The target is acyl carrier protein from Enterobacteriaceae.

Target sequence: MSVDDVKKSVFEILSEAKDIEISAINDDLLIEQLELDSLDLVEVVVMAKKKFGVTIVAEDFKDCVTVGHLCDIISKKKV

Starting antibody Fv, numbered sequentially along each chain: VH: EVQLVESGGGLMRPGGSLKLSCAASGFTISEYLMSWVRQTPEKRLEWVAYIFRRGDLTYYADTEKGRFTISRDNAKNTLYLQLSSLKIEDTAMYYCVRDGFFDDDEYYWGQGTSVTVSS VL: DIKMTQSPSSMYASLGERVTFTCKASQDIKNYVSWFQQRPGKSPKTLIYRTSNLADGVPSRFSGSGSGQDYSLTISSLEYEDMGVYFCLQGYQIPATFGGGTKLELK

Predicted complex (target, then binder):
């Protein structure tokens, strides 16, 4: 699984959830600035499991600061 | 007040198809995680399918093996479960659920609709 | 998938008794546990969410506790209307999974 494939999927979810253009999303964007709720986060969890076979849990988001960090967590998770 | 009313259950033969409906009131279903849960004749509860606020995102139990489709009609505030290629082991009470996964909120259950598959 | 184990499968208790149900998860589920009551012939009803939060309209004789892999639901003083089956559910990891249930019968 490539980091670019993960980024594409994450950016699409965030774009739709917060009604922002994909071009406005980048690795440095702070997670807290997006004001994601628990249901937004569960969509990321399900996407990660369906597309990449990885299991993400609530504790994984506790340490996320940026969108780039979130994508790295998913890319590094073992199946 | 949150209410969920299922319908569409019935007696079917193996290989048949059936579409279950769940009319929701007191909330907008497109703003929540919705799911179907079934209860077997042995009274075990089994999760079946999720549909997320992003309605093109769904997740299914491995046991259905691509035979079921969850969907919704936002204009009617109604959730659906299409059952296809029915098996005897699909016999259950099917519940529509406003799902509380990850939330600091409770689960809300419908009244259920019964599906019986027998030859 | 996370396995939720409830035992025993049934128990008997007298009116006014303190009754405790237990549920064990196959891994730490960080308090993402809900408890449901199913009265005979009825659909499940939520009693507790997130381990210890009482759902709307649930009597205060119900309480929940636990951490890690081990969780409990307690009825402080059993009433006749409390007969039924009690289920736990983990909401930590998709897919959510249920315990097998414990049936409560009156002595």
């Amino acid at each position: 699984m490539s980091v670019d494939d993960v980024k594409k999927s994450v950016f699409e979810i965030l774009s739709e959830a917060k009604d922002i253009e994909i071009s406005a999303i980048n690795d440095d964007l702070l997670i807290e600035q997006l004001e994601l709720d628990s249901l937004d986060l569960v969509e990321v969890v399900v996407m990660a499991k369906k597309k990449f076979g990885v299991t993400i849990v609530a504790e994984d988001f506790k340490d996320c600061v940026t969108v780039g960090h979130l994508c790295d967590i998913i890319s590094k998770k073992k199946v | 007040e949150v209410q969920l009313v299922e319908s569409g259950g019935g007696l079917m033969r193996p290989g048949g198809s059936l579409k279950l409906s769940c009319a929701a009131s007191g909330f907008t279903i497109s703003e929540y995680l919705m799911s179907w849960v079934r209860q077997t004749p042995e009274k075990r509860l089994e999760w079946v399918a999720y549909i997320f606020r992003r309605g093109d995102l769904t997740y299914y139990a491995d046991t259905e093996k691509g035979r079921f489709t969850i969907s919704r009609d936002n204009a009617k505030n109604t959730l659906y479960l299409q059952l296809s290629s029915l098996k005897i082991e699909d016999t259950a009470m099917y519940y529509c659920v406003r799902d509380g996964f990850f939330d600091d909120d409770e689960y809300y259950w419908g009244q259920g609709t019964s599906v019986t598959v027998s030859s | 998938d996370i396995k939720m184990t409830q035992s025993p499968s049934s128990m008997y208790a007298s009116l006014g008794e303190r009754v405790t149900f237990t549920c064990k998860a196959s891994q730490d589920i960080k308090n993402y546990v809900s408890w449901f009551q199913q009265r005979p012939g009825k659909s499940p009803k939520t009693l507790i969410y997130r381990t210890s939060n009482l759902a709307d309209g649930v009597p205060s004789r119900f309480s929940g506790s636990g951490s890690g892999q081990d969780y409990s639901l307690t009825i402080s003083s059993l009433e006749y209307e409390d007969m039924g089956v009690y289920f736990c559910l983990q909401g930590y990891q998709i897919p959510a999974t249920f315990g097998g249930g414990t049936k409560l019968e009156l002595k």

All structures and binding changes described here are computational predictions that have not been checked by experiment.

## Design 1

The heavy-chain Y59R variant gives a large predicted affinity loss. In CDR-H2 of the parent sequence, Y59 lies against target V46, K49 and K50, whereas the variant cannot be placed reliably on the target. Arginine removes the aromatic ring and brings a positive charge toward these lysines, and either change could be responsible.

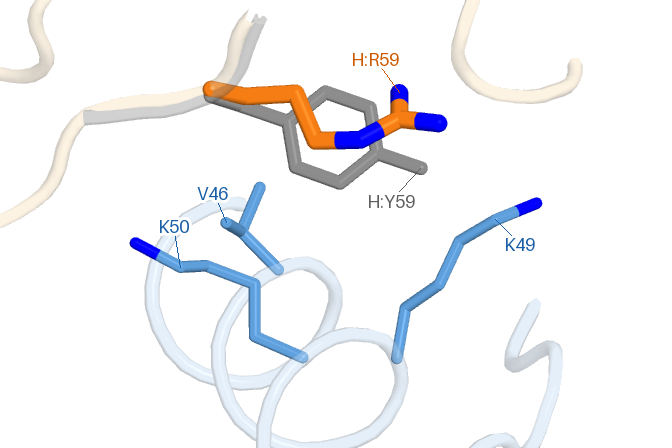
Heavy-chain Y59R, overlaid on the parent pose near target V46, K49 and K50, with the old side chain gray, the new one orange and target residues blue. Each close-up shows one of several predicted models, with close polar atoms joined by dashes; the discussion ignores those that don't recur across predictions.

## Design 2

In silico, the affinity of the variant with heavy-chain T58L, Y59W and F101Y and light-chain Y92R declines sharply. In the parent sequence, heavy-chain T58 makes a backbone hydrogen bond to target K50, Y59 covers the adjoining helix surface and F101 meets target V42. Light-chain Y92 rests on target V57. No dependable binding mode emerges, and the loss cannot be assigned to one substitution.

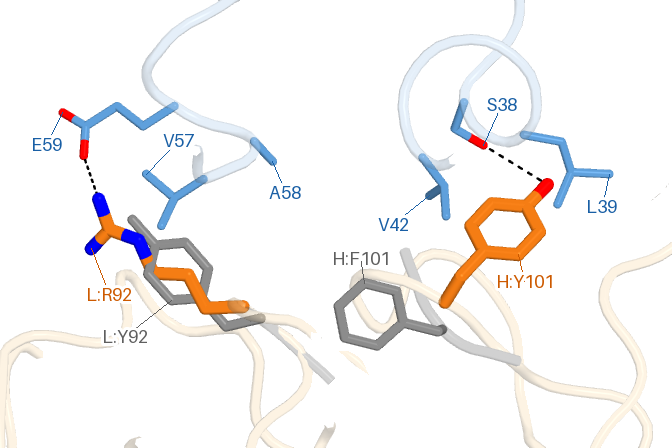
Heavy-chain F101Y and light-chain Y92R with target S38, L39, V42, V57, A58 and E59.

## Design 3

The predicted effect of heavy-chain Y59F and F101L with light-chain Y32F and Y92I is strongly detrimental. These aromatic residues originally contact target V46, K49 and K50 (Y59), V42 (F101), A58 (Y32) and V57 (Y92). Every replacement is hydrophobic, yet the variant's placement is uncertain, suggesting that ring shape or a tyrosine hydroxyl matters somewhere in this set.

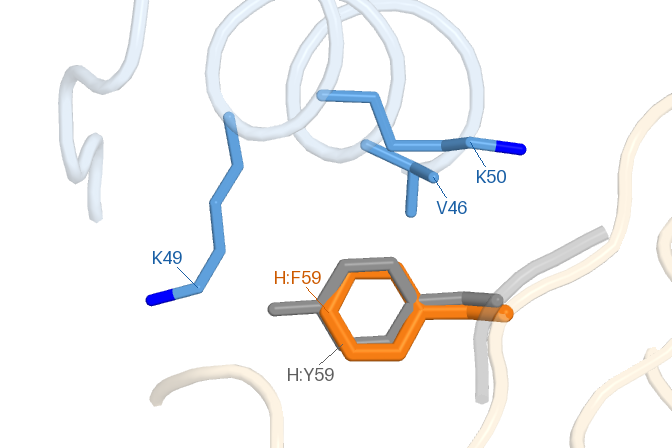
Heavy-chain Y59F with target V46, K49 and K50.

## Design 4

With heavy-chain L57A, Y59R and F101L and light-chain P95R, modelled binding is greatly weakened and no reliable complex forms. Alanine shortens the heavy-chain side chain that meets target E43 and V46, while the new light-chain arginine replaces a proline that only grazes target K49. Y59R is already very unfavorable alone, so little can be inferred about the other substitutions.

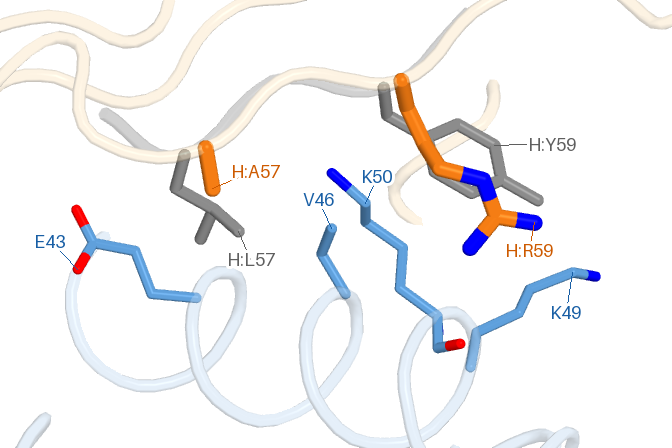
Heavy-chain Y59R and L57A, overlaid on the parent pose near target E43, V46, K49 and K50.

## Design 5

The heavy-chain R54K variant shows predicted affinity parity and is not retained. In CDR-H2, R54 packs and forms a salt bridge with target E16, and has a backbone hydrogen bond to target E43. K54 instead hydrogen bonds to the E16 backbone. Light-chain I94 also trades its backbone hydrogen bond to target K49 for contact with V46. The E16 salt bridge therefore appears dispensable, at least when a positive charge remains.

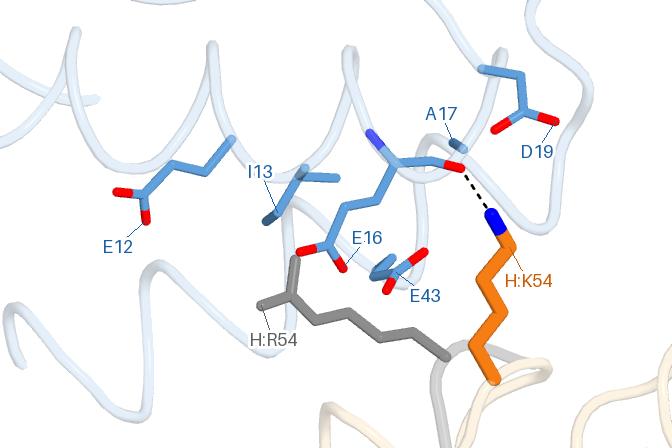
Heavy-chain R54K with target residues including I13, E16, A17 and E43.

## Design 6

In silico, the heavy-chain G55P variant's affinity improves, and it becomes the parent sequence. Neither residue contacts the target consistently at this stage. Elsewhere, heavy-chain F102 gains packing against target L41 and F61, and light-chain K30 forms a salt bridge with target E59, while light-chain I94 loses its hydrogen bond to K49. Proline restricts backbone motion, so it may help indirectly by holding CDR-H2 in a suitable shape.

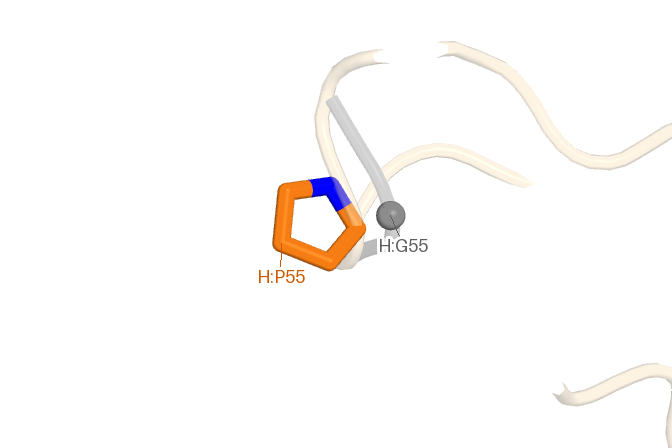
Heavy-chain G55P, with no target residue near enough to show.

## Design 7

The expected effect of light-chain Y32G on affinity is detrimental. This CDR-L1 tyrosine rests against target A58, and glycine keeps no lasting contact. Heavy-chain R53 also loses a backbone hydrogen bond to target E43. A small target residue such as alanine probably needs a sizable partner to close the space above it.

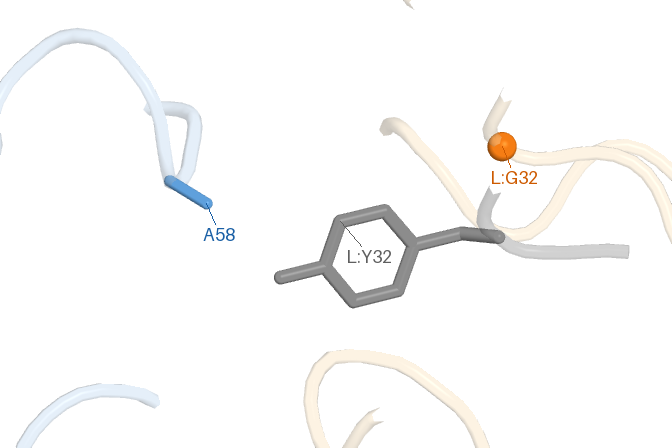
Light-chain Y32G with target A58.

## Design 8

For heavy-chain R53S, modelled binding is much weaker than for the parent sequence. In CDR-H2, R53 forms salt bridges with target D37 and D40, lies against L39 and has a backbone hydrogen bond to E43. The serine variant has no well-defined binding mode. Serine has neither the reach nor the charge to pair with the aspartates, which suggests that arginine anchors the antibody at this acidic patch.

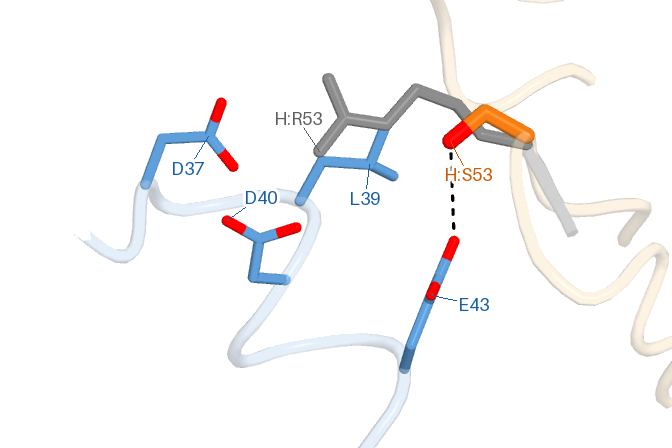
Heavy-chain R53S with target D37, L39, D40 and E43.

## Design 9

The light-chain Y92W variant gives a large predicted affinity loss. In CDR-L3, Y92 sits against target V57, in a loop, but with tryptophan the antibody cannot be positioned with confidence. The fit may depend on tyrosine's particular size or its hydroxyl, although the contact alone does not explain so large an effect.

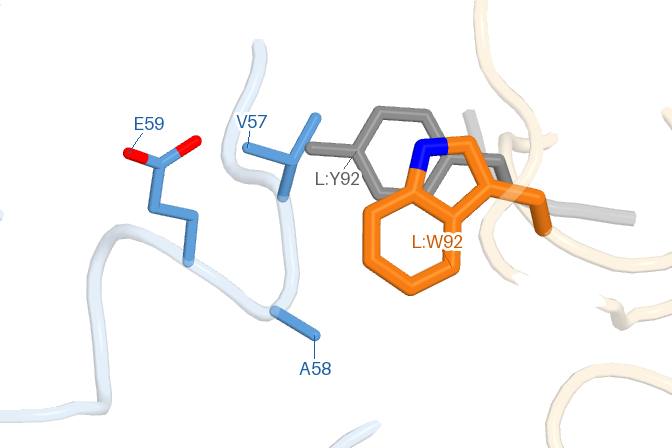
Light-chain Y92W with target V57, A58 and E59.

## Design 10

In silico, heavy-chain F52Y and R54W with light-chain Y32N and Y92F lower affinity severely. Heavy-chain F52 originally covers target V42, E43 and V46, and R54 engages E16 and E43. The light-chain tyrosines meet target A58 and V57. The variant, which lacks a reliable placement, adds bulk to CDR-H2, removes a positive charge and alters both tyrosines, so the causes cannot be separated.

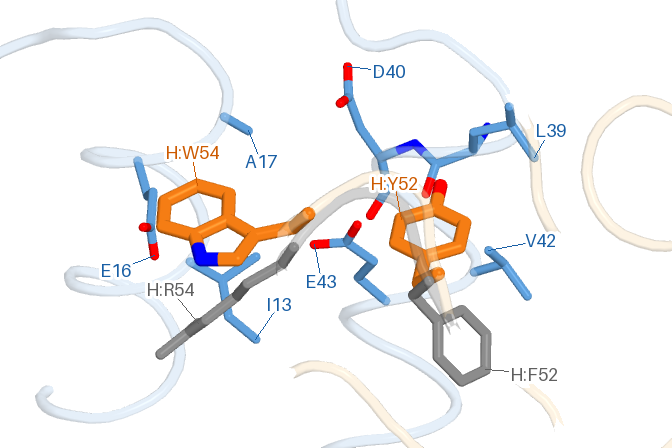
Heavy-chain R54W and F52Y, overlaid on the parent pose near target residues including E16, V42 and E43.

## Design 11

The predicted effect of heavy-chain R53H and R54P with light-chain Y92L and I94F is detrimental, and the antibody binds the modelled target in a different orientation. Heavy-chain H53 and P54 make no persistent contact, giving up the salt bridges to target D37, D40 and E16. Light-chain L92 leaves target V57 and only brushes V46 and K50, while F94 packs against V42 and V46, more firmly than I94 met the helix. The new hydrophobic contact apparently cannot offset what is lost.

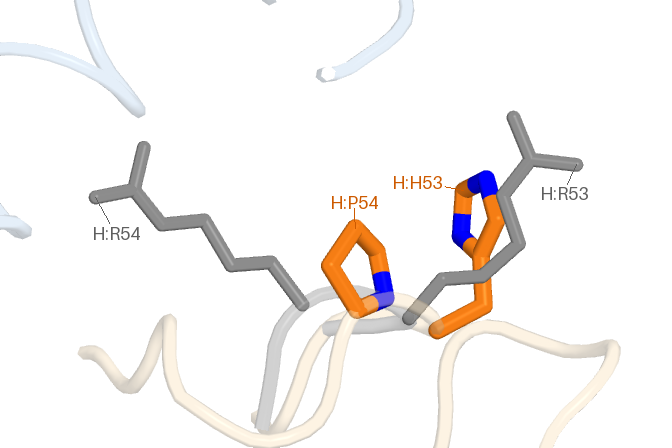
Heavy-chain R54P and R53H, with the old binder overlaid on the new pose and no target residue near enough to show.

## Design 12

With heavy-chain F52T, modelled binding is greatly improved, and the substitution joins G55P in the parent sequence. F52 spans target V42, E43 and V46, whereas T52 touches only V46. Heavy-chain L33 now reaches V42, R53 gains a salt bridge to E43, and D56 forms a backbone hydrogen bond to target K50 and no longer sits near the like-charged target E16. Heavy-chain R53 and R54 lose their backbone hydrogen bonds to E43. A small polar residue probably suits a site beside a glutamate and lets its neighbors settle against the helix.

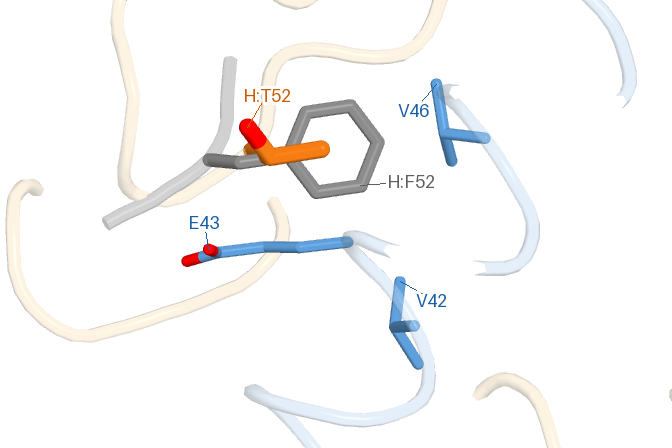
Heavy-chain F52T with target V42, E43 and V46.

## Design 13

The heavy-chain G100A variant shows predicted affinity parity, and the parent sequence keeps glycine. Neither residue at this CDR-H3 position makes sustained contact with the target, so the added methyl group seems to be tolerated without contributing anything.

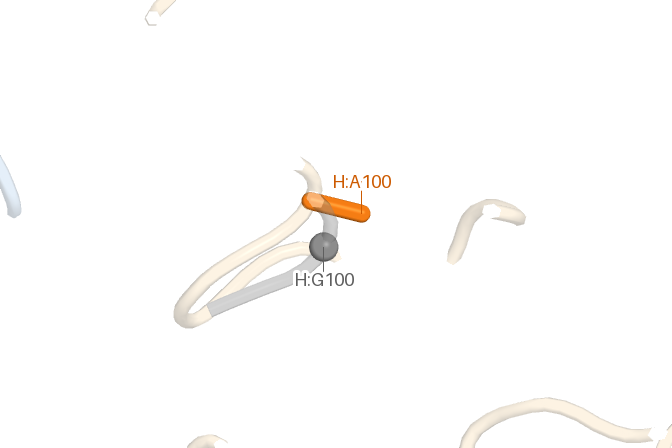
Heavy-chain G100A, with no target residue near enough to show.

## Design 14

In silico, the affinity of the variant with heavy-chain F101Y and F102L and light-chain K30Y and A96S improves, and all four substitutions are carried forward. In CDR-H3, Y101 packs against target V42 and V45, which F101 by now only skims. L102 keeps V42 but gives up L41, V45 and A58. Light-chain Y30 lies against target E59 as K30 did, and position 96 remains out of steady contact.

Target E43 gains a hydrogen bond from heavy-chain T52 and regains backbone hydrogen bonds with R53 and R54, but loses its salt bridge to R53. R54 also loses its contact with target I13 and its salt bridge to E16. The repacking and new hydrogen bonds may outweigh these losses, but no single substitution can be credited. F101Y also occurs in design 2, so its value may depend on the substitutions around it.

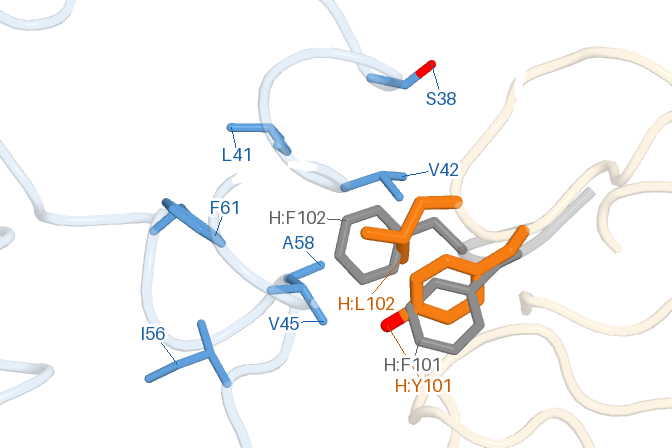
Heavy-chain F102L and F101Y with target residues including L41, V42, V45 and A58.

## Design 15

The expected effect of heavy-chain R53P on affinity is strongly detrimental, and no credible binding mode remains. R53 still pairs with target D37 and D40, lies against L39 and has its backbone hydrogen bond to E43. Proline offers no charge or backbone NH and may distort the loop. As with serine, the result points to a need for arginine's contacts with the acidic patch.

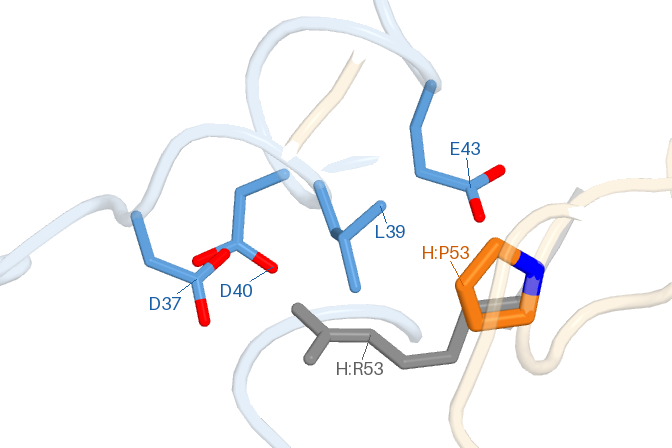
Heavy-chain R53P, overlaid on the parent pose near target D37, L39, D40 and E43.

## Design 16

With heavy-chain E31L, T52N and R53K and light-chain Y32F, modelled binding is greatly weakened and the placement is unreliable. In the parent sequence, heavy-chain E31 only brushes target L39, T52 meets E43 and V46, and R53 bridges D37 and D40. Light-chain Y32 covers target A58. Lysine keeps the charge but lacks arginine's broad hydrogen-bonding group, which may matter, although the other substitutions could equally cause the loss.

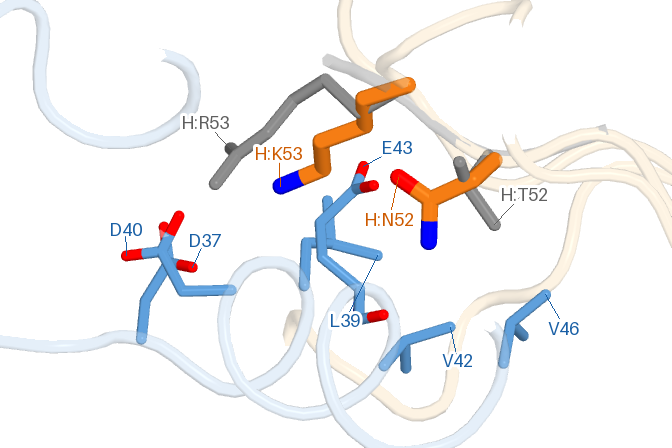
Heavy-chain R53K and T52N, overlaid on the parent pose near target D37, L39, D40, V42, E43 and V46.

## Overall result and target preferences

Design 14 is the best overall, with a confidently modelled interface and much stronger predicted binding than the starting antibody. It carries heavy-chain F52T, G55P, F101Y and F102L and light-chain K30Y and A96S.

Final sequence: VH: EVQLVESGGGLMRPGGSLKLSCAASGFTISEYLMSWVRQTPEKRLEWVAYITRRPDLTYYADTEKGRFTISRDNAKNTLYLQLSSLKIEDTAMYYCVRDGYLDDDEYYWGQGTSVTVSS VL: DIKMTQSPSSMYASLGERVTFTCKASQDIYNYVSWFQQRPGKSPKTLIYRTSNLADGVPSRFSGSGSGQDYSLTISSLEYEDMGVYFCLQGYQIPSTFGGGTKLELK

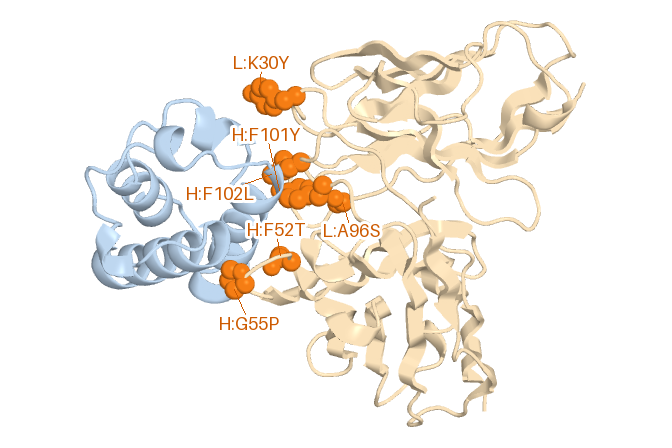
The final complex, with the target pale blue, the binder pale orange and side chains that differ from the start as orange spheres.

The predictions favor arginine at heavy-chain 53, facing target D37 and D40, and the small polar threonine at heavy-chain 52, beside target E43 and V46. They also favor proline at heavy-chain 55, which in the final complex rests against target I13 and E16. Heavy-chain 54 accepts either arginine or lysine.

The target's helical patch of V42, V45 and V46 is best met by nonpolar packing, supplied here by heavy-chain L33, L57, Y101 and L102 and light-chain I94. Around it, the predictions favor keeping tyrosine at heavy-chain 59 against target K49, at light-chain 32 against A58 and at light-chain 92 against V57 and E59.

The changes to avoid, as modelled, are replacing heavy-chain R53, placing arginine at heavy-chain 59 beside the target lysines, removing the side chain at light-chain 32 and enlarging light-chain Y92 to tryptophan.